User: Which surface does this minibinder cover on its target, a CBM20 domain-containing protein from Pentapetalae?

Target: MVNLGLFSSSRTVRSITVSFGIPYFTHWGQNILVCGSEPVLGSWNVKKGLLLSPSHQDNELIWTGSIPVSVGFECEYNYYVVDENKNVLRVEAGKKRKLVLPDGAEDGQLVALHDLWQVLPDPDSS

Starting binder: MIKDPDYQPIMEVQKGAGDKTVILYIYIDKDGLFNFVLYVRGRPVEWLVTENSERAFRRGLARMQRVFDREWRKLQ

Predicted complex (target, then binder):
């Protein structure tokens, strides 16, 4: 009988990690925050939103943060510039973003989003 | 894999580490179409192109997620 230490018990919990990522330069004391429709993103209460962490990659300041979600998770969200007390200094222009994940995603999956700050009207103009 | 400024990456779905990885990379090409490219161990194995609409995105994602899951199981 051998237990290799890498043999984990069967994990059937459906858990997906969603990682937000957005390049944006800020001044001292300013942070990027994600607020959205679901409780894990504050239910549109910015004070309860997800505060992102900055990192430098090449010549860019990239803000990232992640949440665990269930398969089939959907939400709307926006990016905000906030001060140290989560007061809103700027909100992303345009329509609220949609996040859609399919049913059937398996446990341990990472979904990394590549967002760009929206400063122009919705491109679906006619 | 796509560093061309004419392409707009939008999402990566991945599982695994090192040389046992499956990555579904999704971007908008220069013609404005969604491209879904599945990589297994760093090599492209499936490629789907769809119109740029929410319905097409959902259908493409669902289809490619199934391929993603199948390829992941083969690596185990």
């Amino acid at each position: 009988m051998v237990n290799l230490g890498l043999f984990s018990s069967s994990r059937t919990v459906r858990s997906i990690t969603v990682s937000f990522g957005i390049p944006y330069f800020t001044h001292w004391g300013q942070n990027i925050l994600v607020c959205g429709s679901e409780p894990v993103l504050g239910s549109w209460n910015v004070k309860k939103g997800l505060l992102l962490s900055p990192s430098h990659q090449d010549n860019e300041l990239i803000w990232t943060g992640s949440i665990p979600v269930s398969v089939g998770f959907e939400c709307e969200y926006n990016y905000y510039v906030v001060d140290e007390n989560k007061n809103v200094l700027r909100v992303e222009a345009g329509k609220k973003r949609k996040l859609v994940l399919p049913d059937g995603a398996e446990d341990g999956q990472l979904v990394a989003l590549h967002d760009l700050w929206q400063v122009l009207p919705d491109p679906d103009s006619s | 894999m796509i560093k061309d400024p004419d392409y707009q990456p939008i999402m990566e779905v991945q599982k695994g580490a090192g040389d046992k990885t499956v990555i579904l990379y999704i971007y908008i090409d220069k013609d404005g179409l969604f491209n879904f490219v599945l990589y297994v161990r760093g090599r492209p194995v499936e490629w789907l192109v769809t119109e740029n609409s929410e319905r097409a995105f959902r259908r493409g994602l669902a289809r490619m997620q199934r391929v993603f899951d199948r390829e992941w199981r083969k690596l185990q």

Advisor: It covers the target strand from Q109 to H114 and the stretch leading into it. The binder's first strand pairs with that strand, backbone to backbone, while its helix lies across the target from K98 and E74 to E106. Every structure and outcome here comes from computation, so statements about binding are predictions rather than measurements.

User: What does V13->I do in the binder's first strand?

Advisor: Predicted affinity is about unchanged, so the starting design stays. V13 rests against target Q109 and V111. Isoleucine, one carbon larger, also reaches target P102, to no evident benefit.

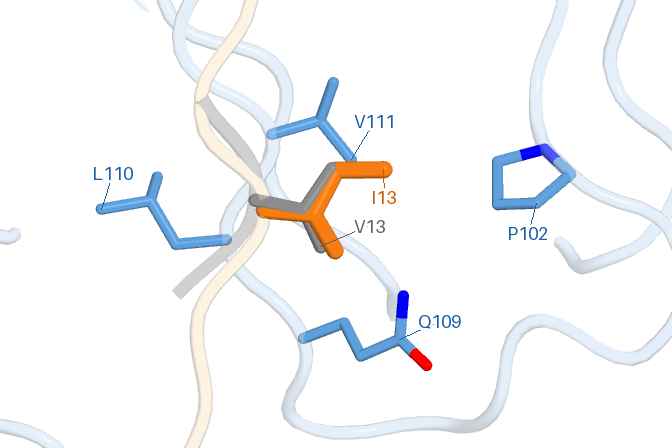
V13->I, with the old side chain gray, the new one orange, and target P102, Q109, L110 and V111 blue. Only one of the repeated predictions is pictured each time, with dashes for its possible hydrogen bonds; the text goes by what most predictions agree on, which may be fewer bonds.

User: And Q14->R, next door?

Advisor: The predicted effect is neutral, and the swap is dropped. Both residues lean on target L110 and hydrogen-bond to it through the backbone. The added charge finds no partner.

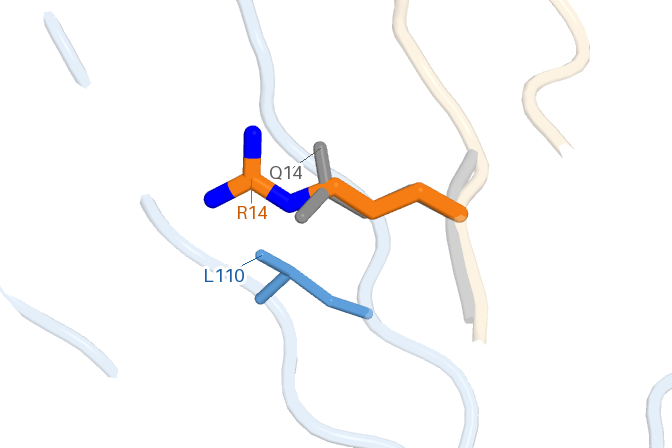
Q14->R beside target L110.

User: What about P9->A/E12->K/R73->E?

Advisor: Together they give a predicted loss and are discarded. A9 still touches target H114, but K12 shifts its packing from there to target A112, and position 73 loses its salt bridge to target E106. Replacing an acid's positive partner with another acid plausibly costs something, though no swap is isolated here.

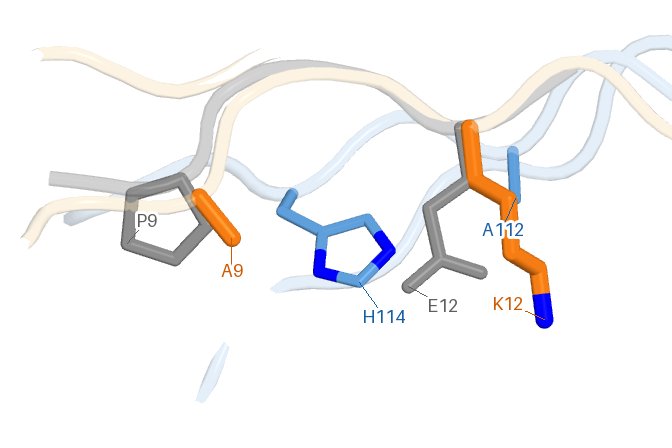
E12->K and P9->A near target A112 and H114.

User: How does Q65->F fare in the helix?

Advisor: Predicted affinity decreases sharply, so glutamine stays. Q65 fits against target P102 and A105 and hydrogen-bonds to target Q109. Phenylalanine touches more of that loop but cannot form the bond, and binder V13, Q14 and K15 all lose some packing. The bulky ring may disturb the neighboring strand's fit.

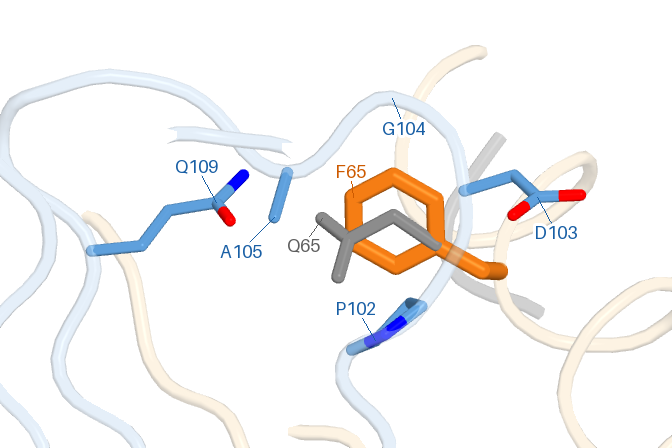
Q65->F among target P102, D103, G104, A105 and Q109.

User: What happens with E12->D/K15->A/R73->V?

Advisor: This variant is expected to hurt badly and is set aside. It cannot be placed reliably on the target, so its contacts are unknown. Before the swaps, E12 lies against target H114, while K15 and R73 form salt bridges with target E106. Removing those positive charges is a plausible cause, but E12->D may contribute.

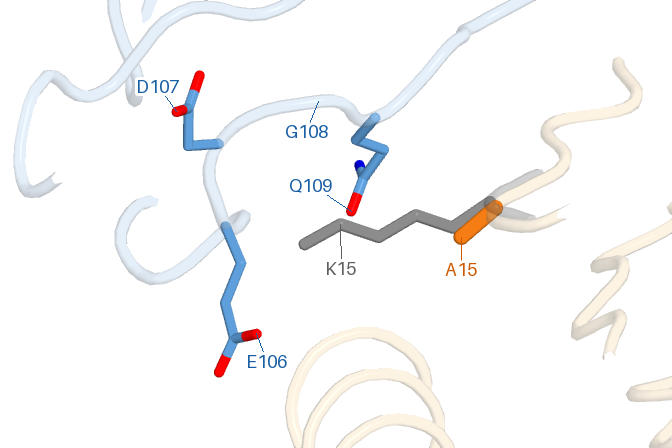
K15->A near target E106, D107, G108 and Q109, with the variant laid onto the earlier design's pose.

User: And I10->L?

Advisor: Predicted binding holds level, and I10 remains. Either residue hydrogen-bonds to target H114 backbone to backbone, which may explain why the side chain's branching matters little.

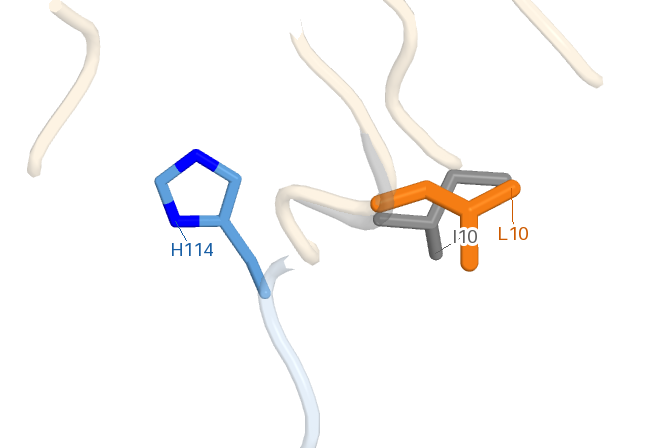
I10->L beside target H114.

User: What does T21->P do in a binder loop?

Advisor: It brings a predicted gain and becomes the best design so far. Neither residue makes lasting contact with the target. Elsewhere, binder E54 now packs against target K98, while binder R58 comes near that same positive charge. Proline may stiffen the loop helpfully, but the contacts do not clearly explain the gain.

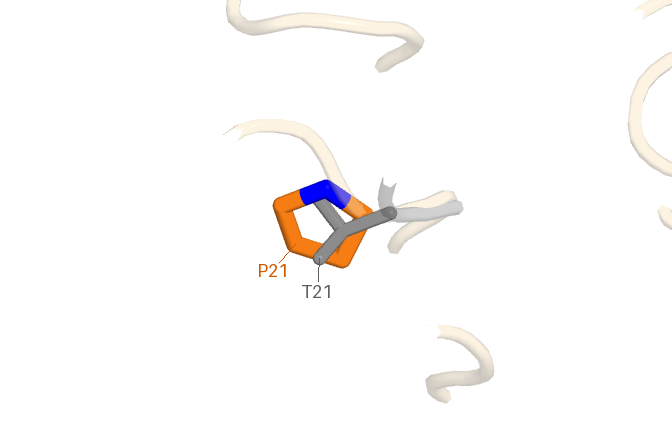
T21->P, with no target residue close enough to be drawn.

User: With P21 in place, what about F57->Q?

Advisor: The predicted effect is negative, so F57 is retained. This helix residue only grazes target V100, and glutamine has no steady contact. Binder K15 gains packing with target Q109, but binder E54 and L61 lose theirs with target K98 and L101, respectively. The ring may help hold the helix in position.

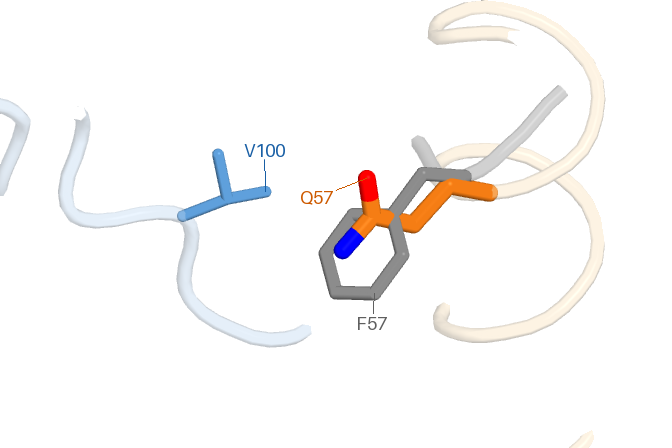
F57->Q near target V100.

User: How does Q14->M compare?

Advisor: Predicted affinity increases, making this the best design so far. Methionine keeps the same backbone bond and packing with target L110. Its flexible, nonpolar side chain may suit leucine better than an amide does, although the contacts themselves show no difference.

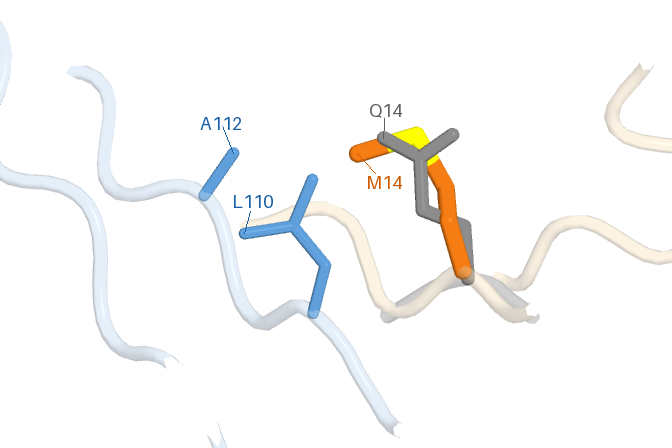
Q14->M beside target L110 and A112.

User: And the neighboring swap V13->M?

Advisor: That is a large predicted loss, and valine stays. Methionine trades contact with target Q109 for target P102 and V111. Binder Q8 and Q65 pick up contacts, but binder K15 loses target G108 and binder L61 loses target L101. Since isoleucine is tolerated, this site may prefer a compact, beta-branched side chain.

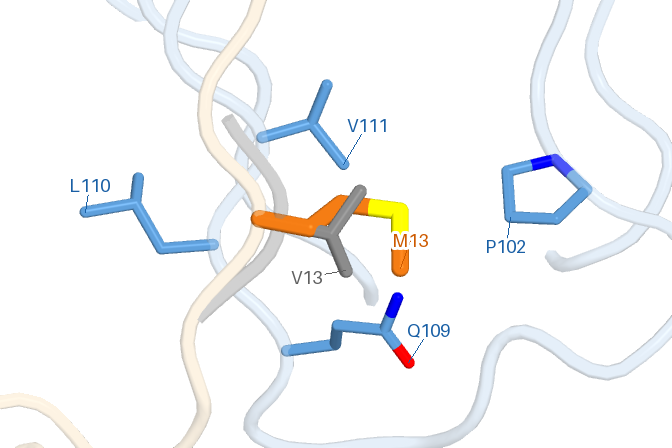
V13->M among target P102, Q109, L110 and V111.

User: What comes of P9->L?

Advisor: No appreciable change is predicted, so this variant is not adopted. Leucine sits against target H114 as proline does, and binder Q8 gains a contact with target L116 without a clear payoff.

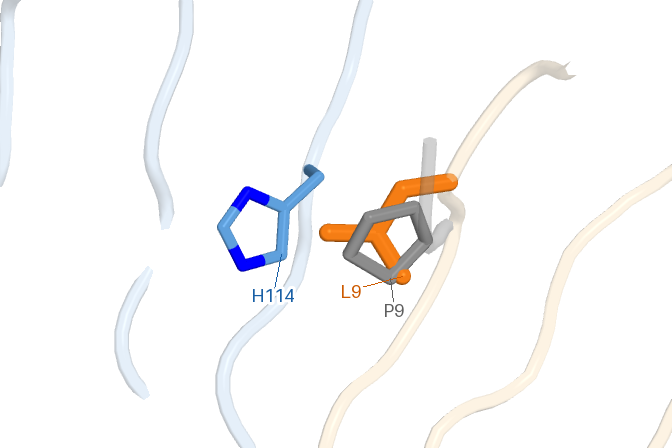
P9->L beside target H114.

User: What about D69->N in the helix?

Advisor: It is predicted to stabilize the complex and joins P21 and M14 in the best design so far. D69 puts a negative charge close to target E106. Asparagine, similar in size but neutral, rests against that glutamate and hydrogen-bonds to the backbone of target G104, which binder Q65 now touches too. Exchanging repulsion for a hydrogen bond is the likely benefit.

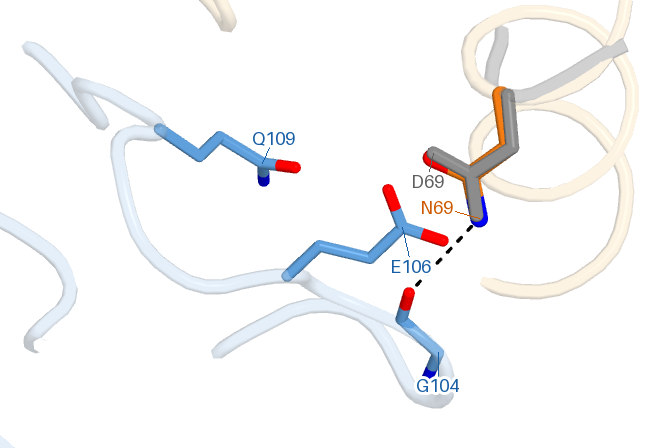
D69->N near target G104, E106 and Q109.

User: And N52->T?

Advisor: The predicted effect is negligible, and N52 stays. Neither side chain engages the target steadily from this binder loop.

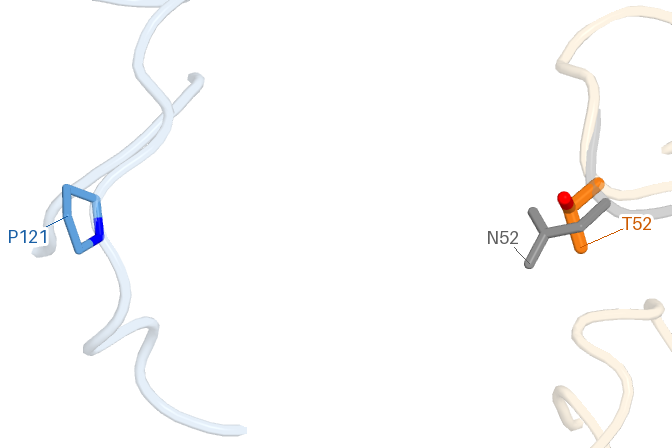
N52->T with target P121.

User: What does Q65->R do?

Advisor: It is predicted to destabilize the complex severely and is rejected. Arginine keeps the packing with target P102, G104 and A105 and the hydrogen bond to target Q109, and other binder residues even gain contacts, so the contacts do not explain the loss. With phenylalanine also faring poorly, the site may have little room for anything larger than glutamine.

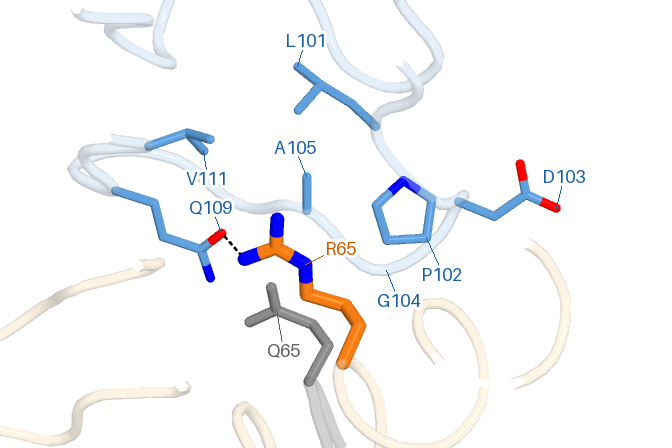
Q65->R among target L101, P102, D103, G104, A105, Q109 and V111.

User: How about E54->N?

Advisor: Predicted affinity barely moves, so E54 remains. Its salt bridge to target K98 disappears, but so does the close approach of binder R58 to that lysine. The lost attraction and the relieved repulsion may offset each other.

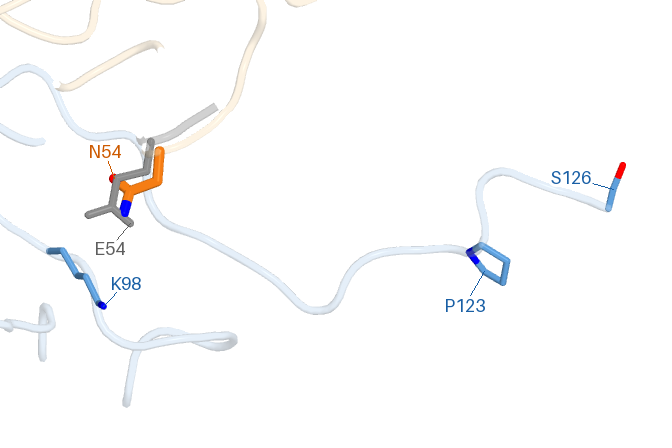
E54->N near target K98, P123 and S126.

User: What happens with P9->L/K15->R/F34->Y?

Advisor: The combination is expected to help, and all three swaps enter the best design so far. L9 still touches target H114, and position 34, in the third strand, has no steady target contact before or after. R15 keeps the salt bridge to target E106 and exchanges packing against target G108 for a hydrogen bond to the backbone of target D107, while binder V13 loses contact with target Q109. Arginine's broad charged tip could suit this acidic loop, and P9->L alone is neutral in an earlier design, but no single swap can be credited.

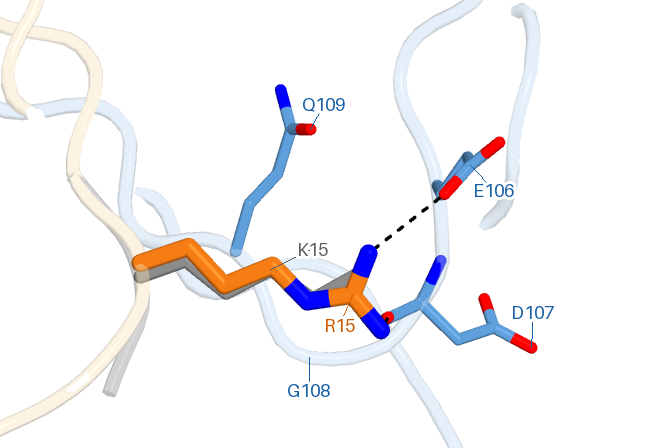
K15->R beside target E106, D107, G108 and Q109.

User: From there, what does M14->Y do?

Advisor: Predicted binding is much the same, so methionine stays. Tyrosine preserves the backbone bond and the packing with target L110, its ring apparently serving about as well.

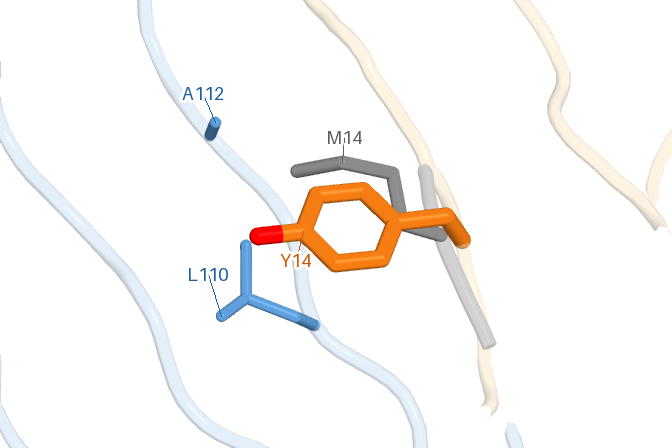
M14->Y beside target L110 and A112.

User: And M14->R?

Advisor: Neither a gain nor a loss is predicted, and M14 is kept. Arginine holds the same contacts with target L110, while binder E12 shifts its packing from target H114 to target A112. Arginine thus roughly matches glutamine earlier and methionine here, which cautions against reading position 14 as strictly needing a nonpolar residue.

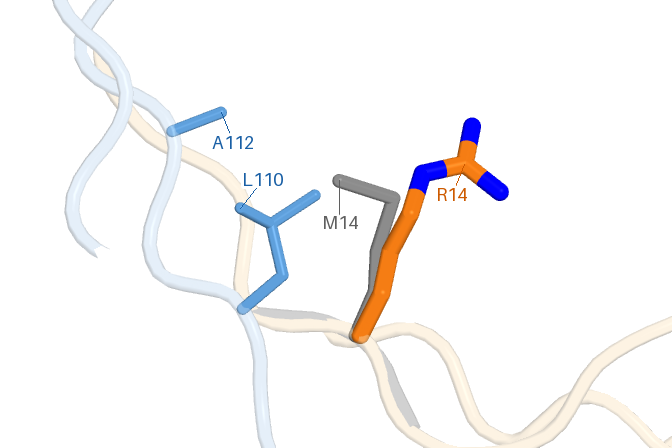
M14->R beside target L110 and A112.

User: Which design is best overall?

Advisor: The one carrying P9->L/Q14->M/K15->R/T21->P/F34->Y/D69->N, a large predicted gain over the start, with a confidently modeled interface.

Its sequence: MIKDPDYQLIMEVMRGAGDKPVILYIYIDKDGLYNFVLYVRGRPVEWLVTENSERAFRRGLARMQRVFNREWRKLQ

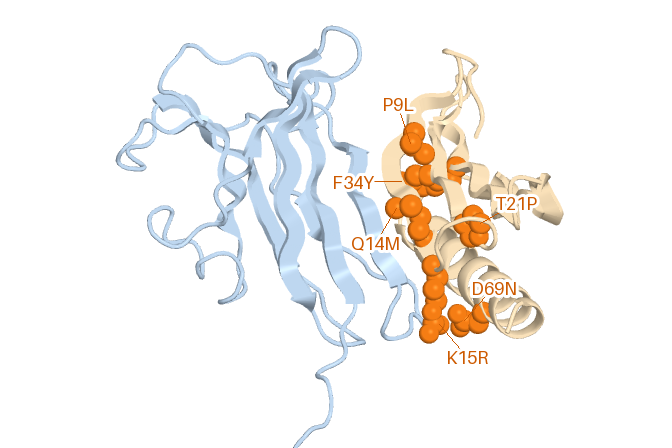
The whole final complex, with the target pale blue, the binder pale orange, and side chains that differ from the start as orange spheres.

User: What does this target want from a binder?

Advisor: The predictions favor a strand whose backbone at positions 10, 12 and 14 pairs with target H114, A112 and L110, with nonpolar M11 against target V111 and L113. Position 13 suits valine or isoleucine, while position 14 accepts methionine, tyrosine or arginine.

Around target E106, they favor positive side chains at binder positions 15 and 73, and a neutral amide at 69 that can bond to the backbone of target G104. The helix does best with glutamine at 65, reaching target Q109, and keeps L61 against target P102 and R58 paired with target E74. Binder F57 and P21 appear to help indirectly, whereas the salt bridge from E54 seems dispensable.

They disfavor bulky replacements at 65, methionine at 13, glutamine at 57, an acid at 69, and combinations that strip positive charge from around target E106. Extra contacts alone are no guarantee of higher predicted affinity.